Mutational analysis of a minibinder against a Phycisphaera mikurensis pyrophosphokinase

The starting design was a 77-residue minibinder that laid two helices across a largely helical patch of 2-amino-4-hydroxy-6-hydroxymethyldihydropteridine pyrophosphokinase from Phycisphaera mikurensis. All structures and binding effects were computed rather than measured.

Target sequence: MGRRGSAVTEHAWVALGSNLGDRGAHLLAACRRLAAAPGVASLVRGPFRETPALVLPGTPPQPAYLNAAARLETTLGPAALLDRLQAVEAALGRPAGSGRGVWAPRTVDLDLLFHGRSAASDARLTLPHPRWARRAFVLLPILDVEPGFVSPEPRPRAAGRLLRGLWGATSAASTPPPA

Starting design: QMTLAEVIQRAKDLQKNFRKEVKREGLSKKEVEDLSDFLIEHFREFAQTNMPGRPKDVEKAMKVATKLMNEVVAEAQ

Folding the sequences together gives this model.
């Protein structure tokens, strides 16, 4: 007997990542901008997880990532939400005072993972995100927010429960302070 | 950080849970094979994270984990 209000809302899932500068501050700033955006009714962010960067032999070391997931309630469709995510990335990707010859890499990566039950495959957007179930740094943060997360596909459902069992329900003891 | 014995115990726990998931979800042979590859990949990440700077121990744990995941694959119809 569920009824929606006067506007149709969906749950959308966003992966958050940062490996540049004050990683936690960047991710908190991204969440504040998203939570304040028109068409976003709520945002629930999970704890940060630190993930080592993959480094091939002979390449320079890279800083570790902080990763999290956020679940949004939104009236925005997938394309409009993607526009919002990209606007937040742009706003945070070039710190004030950066030199002209040094175009700062993006300080946050915001990836749209799911938007309700939508499926999309176009030049701009693939939903569900094609890599959501292949990396622990994506799947575990989702499970931190929603431990009972249920995929419609049997293998991703099994994979999620198995990874959560392997890593445990929480591993973000060194989470940066909230904004 | 974890000892090698602790990481190997986690591989044994993972195998037990993998068997449970195969039954719970009714996974096909192909799905079990794909899930095994996924679990081996992510177990390596787990072992490296929990045994930093100890690549020989990581490889010992991976030999055990790979064998254990392959046993589940061999059991699938």
């Amino acid at each position: 007997m569920g009824r929606r209000g006067s506007a149709v809302t969906e749950h959308a899932w966003v992966a958050l990542g940062s490996n540049l500068g004050d990683r936690g501050a960047h991710l908190l700033a991204a969440c504040r901008r998203l939570a304040a955006a028109p068409g976003v009714a709520s945002l629930v962010r999970g704890p940060f997880r630190e993930t080592p960067a993959l480094v091939l032999p002979g390449t320079p070391p890279q800083p570790a990532y902080l990763n999290a997931a956020a679940r949004l309630e939104t009236t925005l469709g997938p394309a409009a939400l993607l526009d919002r995510l990209q606007a937040v990335e742009a706003a945070l990707g070039r710190p004030a005072g950066s030199g002209r010859g040094v175009w700062a890499p993006r300080t946050v990566d915001l990836d749209l993972l799911f938007h309700g039950r939508s499926a999309a495959s176009d030049a701009r957007l693939t939903l569900p995100h094609p890599r959501w179930a292949r990396r622990a740094f994506v799947l575990l943060p989702i499970l931190d927010v929603e431990p009972g997360f249920v995929s419609p596909e049997p293998r991703p459902r099994a994979a999620g429960r198995l990874l959560r069992g392997l890593w445990g329900a929480t591993s973000a003891a060194s989470t940066p302070p909230p904004a | 950080q974890m000892t090698l014995a602790e990481v190997i115990q986690r591989a044994k726990d993972l195998q037990k849970n993998f068997r449970k998931e195969v039954k719970r979800e009714g996974l096909s042979k192909k799905e079990v094979e794909d899930l095994s590859d996924f679990l081996i990949e992510h177990f390596r990440e787990f072992a490296q994270t929990n045994m930093p700077g100890r690549p020989k121990d990581v490889e010992k744990a991976m030999k055990v984990a790979t064998k254990l995941m392959n046993e589940v694959v061999a059991e699938a119809q």

Binder L14, F18, L35, F38, L39, F43 and F46 covered a nonpolar strip formed by target A159, L162, L163, L166 and W167. Arginines bordered this strip, and binder E21, E25 and E41 made salt bridges to target R161, R157 and R134. Each variant was built on the best design so far, called the template. Residues below belong to the binder unless assigned to the target.

R24→W scored about level with the starting design. In helix 1, R24 had rested against the like-charged target R161, whereas tryptophan made no lasting contact. Any relief from repulsion may have been offset by the lost packing, and the mutation was not kept.

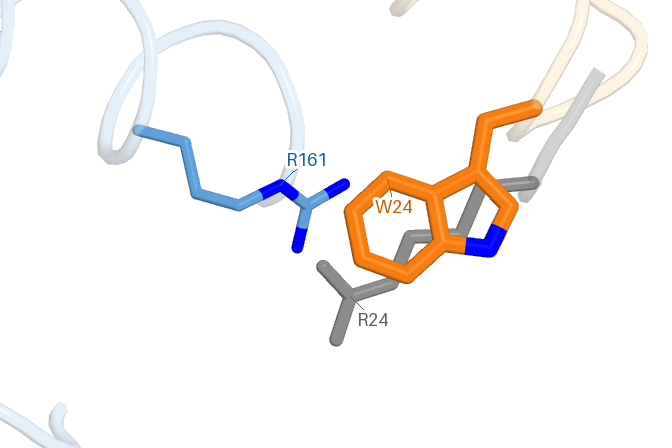
R24→W is shown near target R161, with the old side chain in gray, the new one in orange and the target in blue. The close-ups each come from a single predicted structure, whose polar contacts are dashed; the text goes by what most predictions agree on, which may be fewer bonds.

E25→Y/E45→D was predicted to bind more weakly. E25 in helix 1 had paired with target R157 and R161, and E45 in helix 2 had lain against target W167. The variant could not be placed reliably on the target. Removing the charge at position 25 was a plausible cause, but the two mutations were not separated.

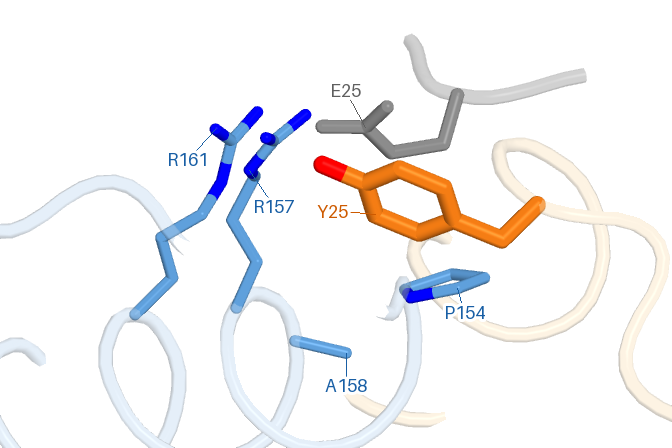
E25→Y is shown with target P154, R157, A158 and R161.

H42→Q/E45→Q left predicted binding essentially unchanged and was set aside. H42 in helix 2 had hydrogen-bonded to the backbone of target R134 and contacted target R134, R135, A136 and L163. Q42 retained only the leucine contact, while Q45 grazed target L54 and W167. This suggested that the histidine's hydrogen bond was dispensable.

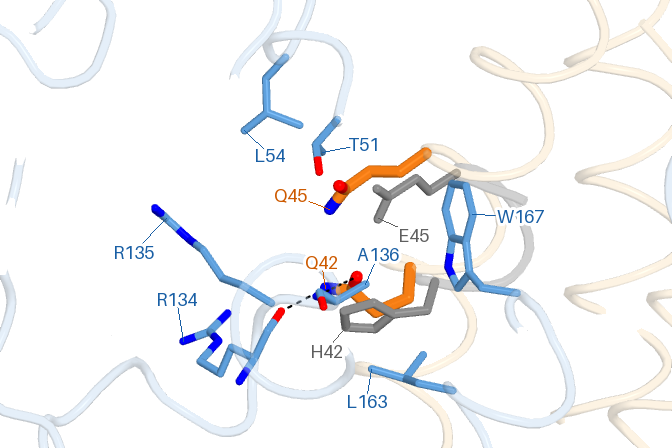
H42→Q/E45→Q is shown with target residues including R134, L163 and W167.

With H42→M, the modelled interface improved, and this variant became the template. Methionine gave up the hydrogen bond but stayed against target R135, A136 and L163. A flexible nonpolar chain probably suited this partly hydrophobic site better than histidine. Elsewhere, L14 reached target L166 and F38 reached target L139, although E25 lost its salt bridge to target R157.

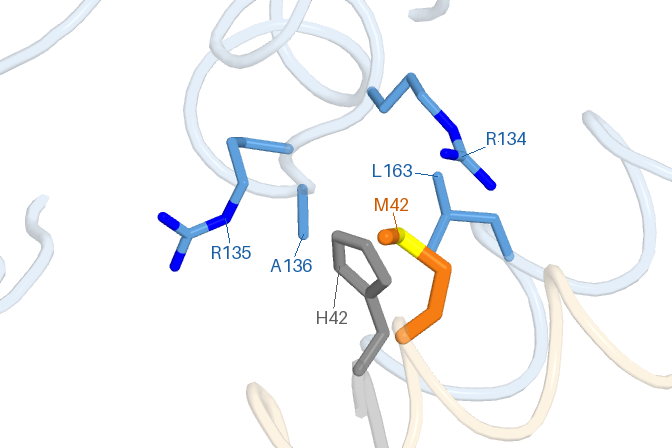
H42→M is shown with target R134, R135, A136 and L163.

F38→D outperformed the template in silico and was carried forward with M42. The helix 2 phenylalanine had contacted target L139, R155 and A159. Aspartate instead formed salt bridges with target R134 and R155, and E25 regained its pairing with target R157. Between two arginines, a complementary charge appeared to be worth more than aromatic bulk.

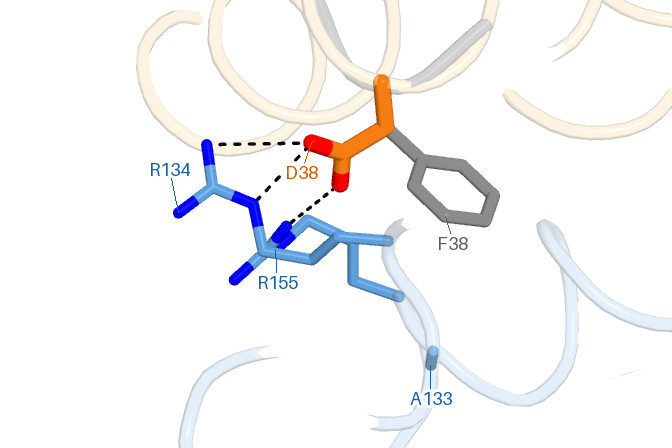
F38→D is shown with target A133, R134 and R155, the old binder overlaid on the new pose.

M42→D scored far below the template. Aspartate gained a salt bridge to target R135 and a hydrogen bond to the backbone of target A136, but E45 lost its hydrogen bonds to the backbone of target A136 and F137. That loss, together with the cost of burying a charge beside target L163, may have outweighed the new bonds.

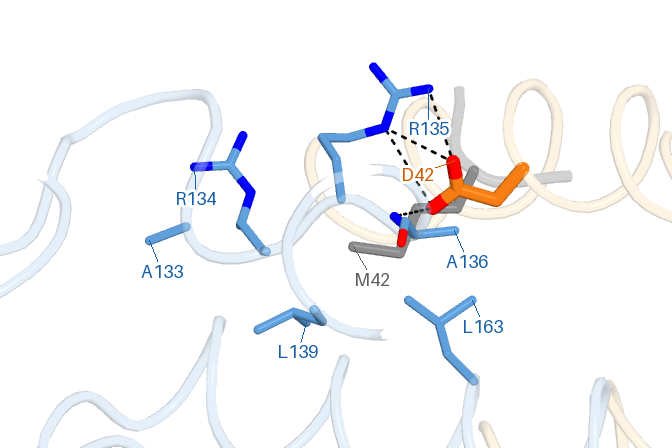
M42→D is shown with target residues including R135, A136 and L163.

N17→S/E21→D was expected to hurt binding considerably. In helix 1, either residue at position 17 only brushed target L162, and D21 preserved the glutamate's contacts, including the salt bridge to target R161. These local contacts did not explain the decline, though farther away M42 lost contact with target R135 and A136.

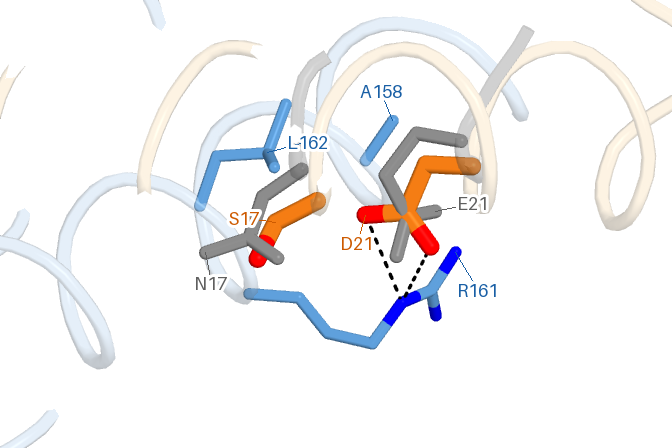
N17→S/E21→D is shown with target A158, R161 and L162.

D38→E was predicted to bind much more weakly. Glutamate kept the salt bridges to target R134 and R155, but M42 came away from target R135 and A136. Accommodating the extra methylene may have shifted helix 2, which would make side-chain length as relevant here as charge.

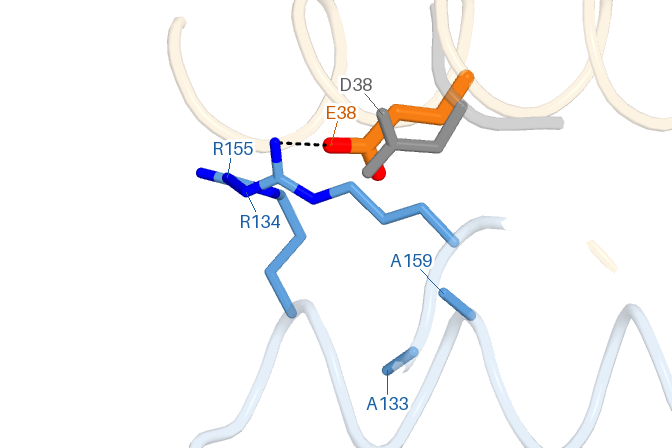
D38→E is shown with target A133, R134, R155 and A159.

After L27→G, the modelled interface deteriorated sharply. From the loop between helices 1 and 2, leucine had leaned on target P154, and glycine offered no replacement for that contact. It may also have loosened the loop. A new salt bridge between D34 and target R155 did not compensate.

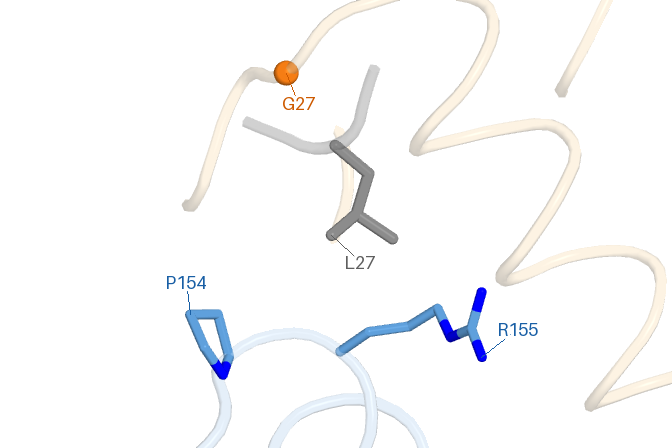
L27→G is shown with target P154 and R155.

L39→V/N50→S underperformed by a wide margin in silico. L39 in helix 2 had sat against target L162, which the shorter valine scarcely reached, while neither residue at position 50 engaged the target consistently. Poorer coverage of the nonpolar strip was a likely contributor, although an effect of the serine could not be excluded.

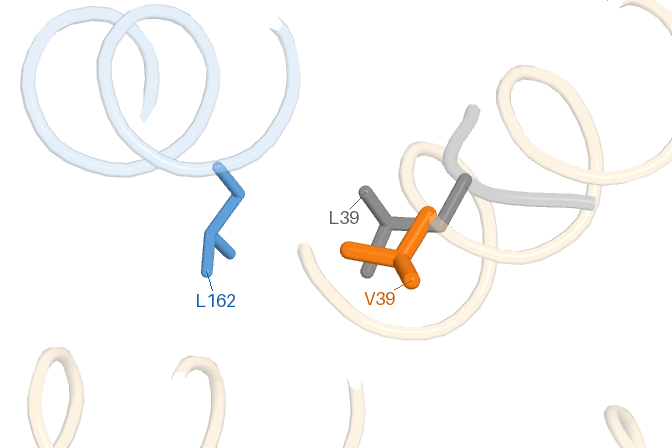
L39→V is shown with target L162.

N50→L scored well below the template. Leucine added a contact with target W167 where asparagine had made no persistent one, but M42 lost target R135 and A136 and met target A159 instead. The added hydrophobic contact may have come at the expense of the fit earlier in helix 2.

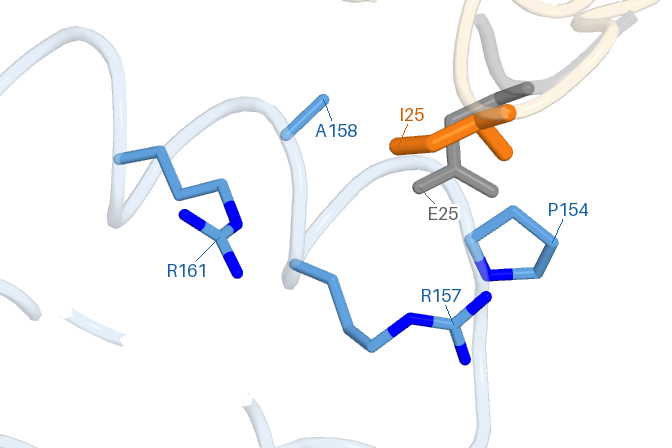
N50→L is shown with target W167 and T170.

E25→I was expected to hurt binding severely. Isoleucine lay against target P154 and A158 but could not reproduce the salt bridges to target R157 and R161. Nonpolar contact seemed a poor substitute for charge pairing at this basic edge of the site.

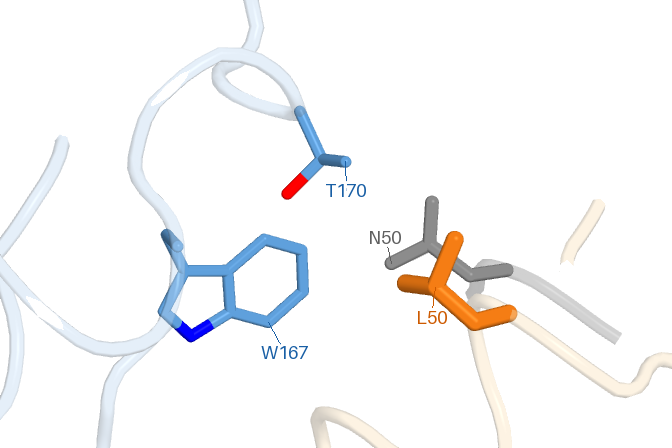
E25→I is shown with target P154, R157, A158 and R161.

For E25→N, the prediction was much weaker binding. Asparagine hydrogen-bonded to target R157, but both salt bridges and the contact with target P154 disappeared. A short, neutral polar side chain was apparently insufficient.

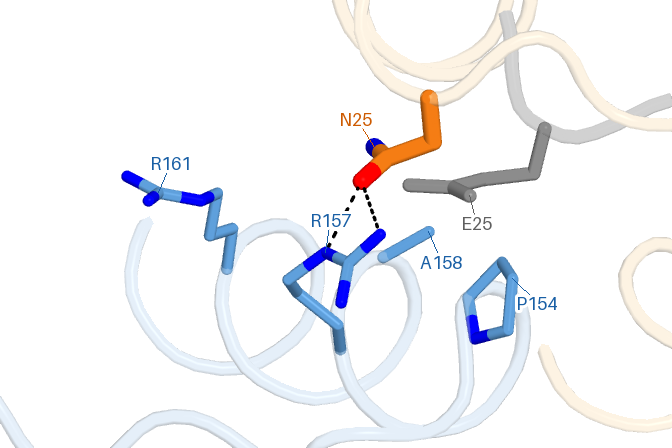
E25→N is shown with target P154, R157, A158 and R161.

L35→E/F43→D fell far short of the template in silico. In helix 2, L35 had contacted target R155, A159 and L162, and F43 had covered target L166. No dependable binding arrangement emerged for the variant. Carboxylates facing the leucine-rich strip would be costly to strip of water, though neither mutation was tested alone.

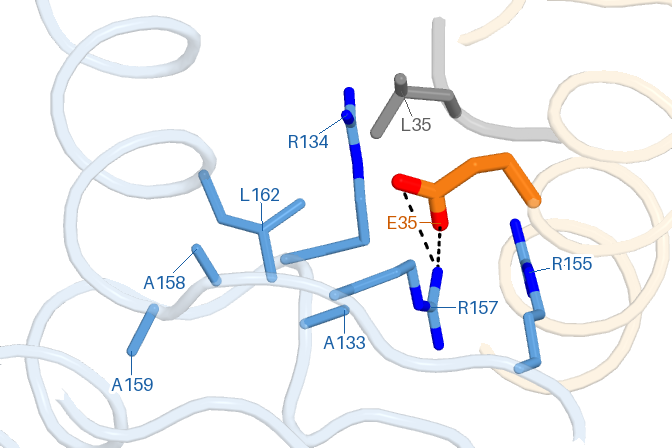
L35→E is shown with target residues including R155, A159 and L162.

D13→N/Q48→A was predicted to bind more tightly and became the template. Position 13 in helix 1 had no stable target contact before or after, and alanine reduced the contact between position 48 in helix 2 and target P52 to a graze. The contacts did not account for the gain. Alanine's preference for helices or the removal of a charge might have helped, but neither mutation could be credited individually.

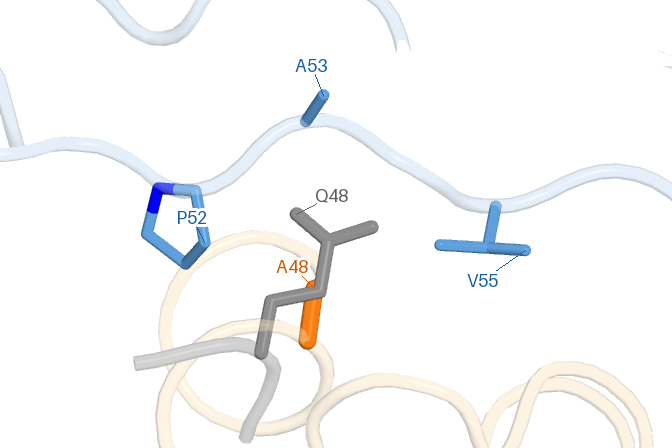
Q48→A is shown with target P52, A53 and V55.

With L14→M/E31→R, the modelled interface deteriorated greatly. L14 in helix 1 had rested on target L162, and E31 in helix 2 had skimmed target P154 and R155. The variant's placement was too uncertain to assign new contacts. Repulsion between R31 and target R155 was one possible cause, and altered packing at position 14 was another.

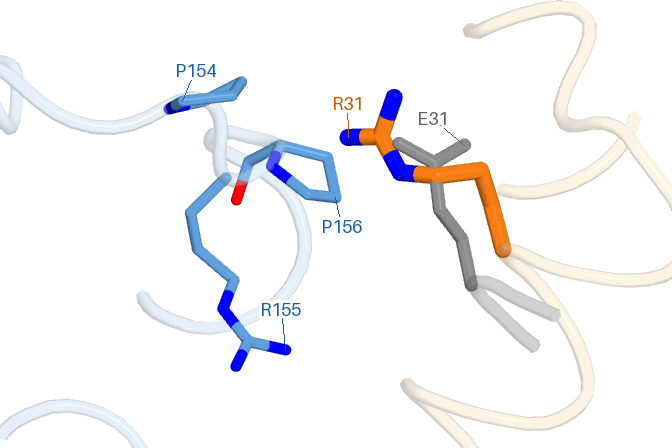
E31→R is shown with target P154, R155 and P156.

E25→Q scored far below the template. Glutamine, nearly the same size as glutamate, held the contact with target P154 but lost the salt bridges to target R157 and R161. Alongside the isoleucine and asparagine variants, this pointed strongly to negative charge as the feature that mattered.

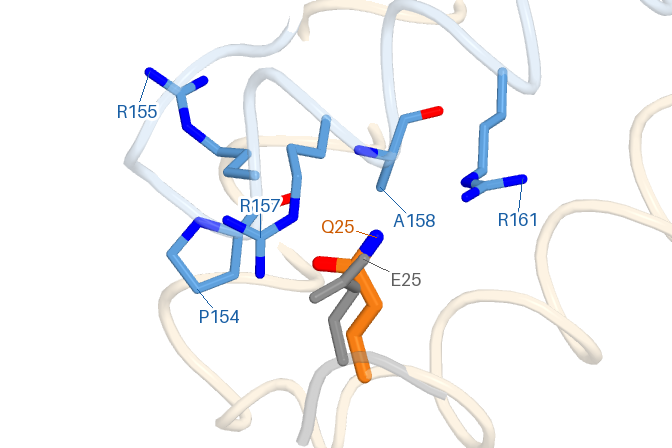
E25→Q is shown with target residues including P154, R157 and R161.

G53→V underperformed heavily in silico. Neither residue at this loop position held a contact with the target, yet M42 lost target R135 and A136, and E45 lost its hydrogen bond to target F137. Glycine permits backbone angles that valine disfavors, so a strained loop may have displaced the preceding helix.

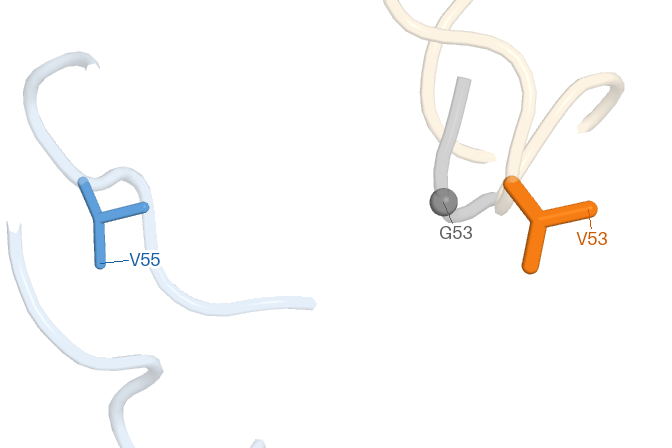
G53→V is shown with target V55.

The best design overall carried D13→N/F38→D/H42→M/Q48→A. It scored far above the starting design, and its interface was predicted with confidence.

Final design: QMTLAEVIQRAKNLQKNFRKEVKREGLSKKEVEDLSDDLIEMFREFAATNMPGRPKDVEKAMKVATKLMNEVVAEAQ

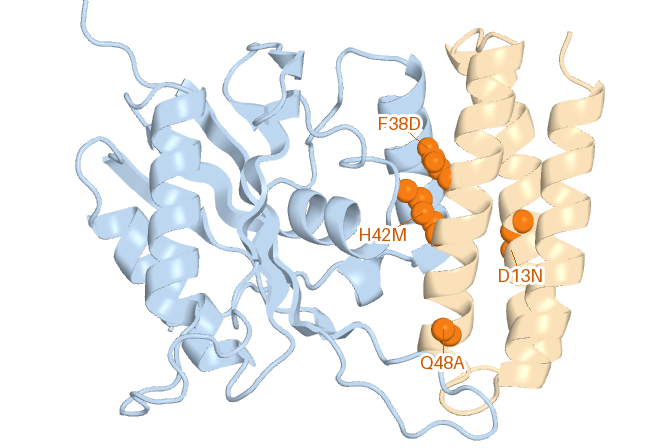
The final complex is shown with the target in pale blue, the binder in pale orange and the side chains that differ from the start as orange spheres.

Against this target, the predictions favored a nonpolar core flanked by acidic residues. L14, L35, L39, F43 and F46 covered the strip from target A159 to W167, methionine at position 42 fitted beside target A136 and L163, and L27 rested on target P154. At the edges, the preferred residues were glutamate at position 25 for target R157 and R161, and the shorter aspartate at position 38 for target R134 and R155. E21 added a salt bridge to target R161, and E45 hydrogen-bonded to the target backbone at A136 and F137.

The predictions disfavored neutralizing E25, lengthening D38, placing aspartate at position 42 or removing the L27 side chain. Paired mutations also argued, less directly, against shortening E21 or L39 and against acids facing the nonpolar strip. N50 and G53 were better retained than replaced with the larger nonpolar residues tried, even though neither contacted the target consistently.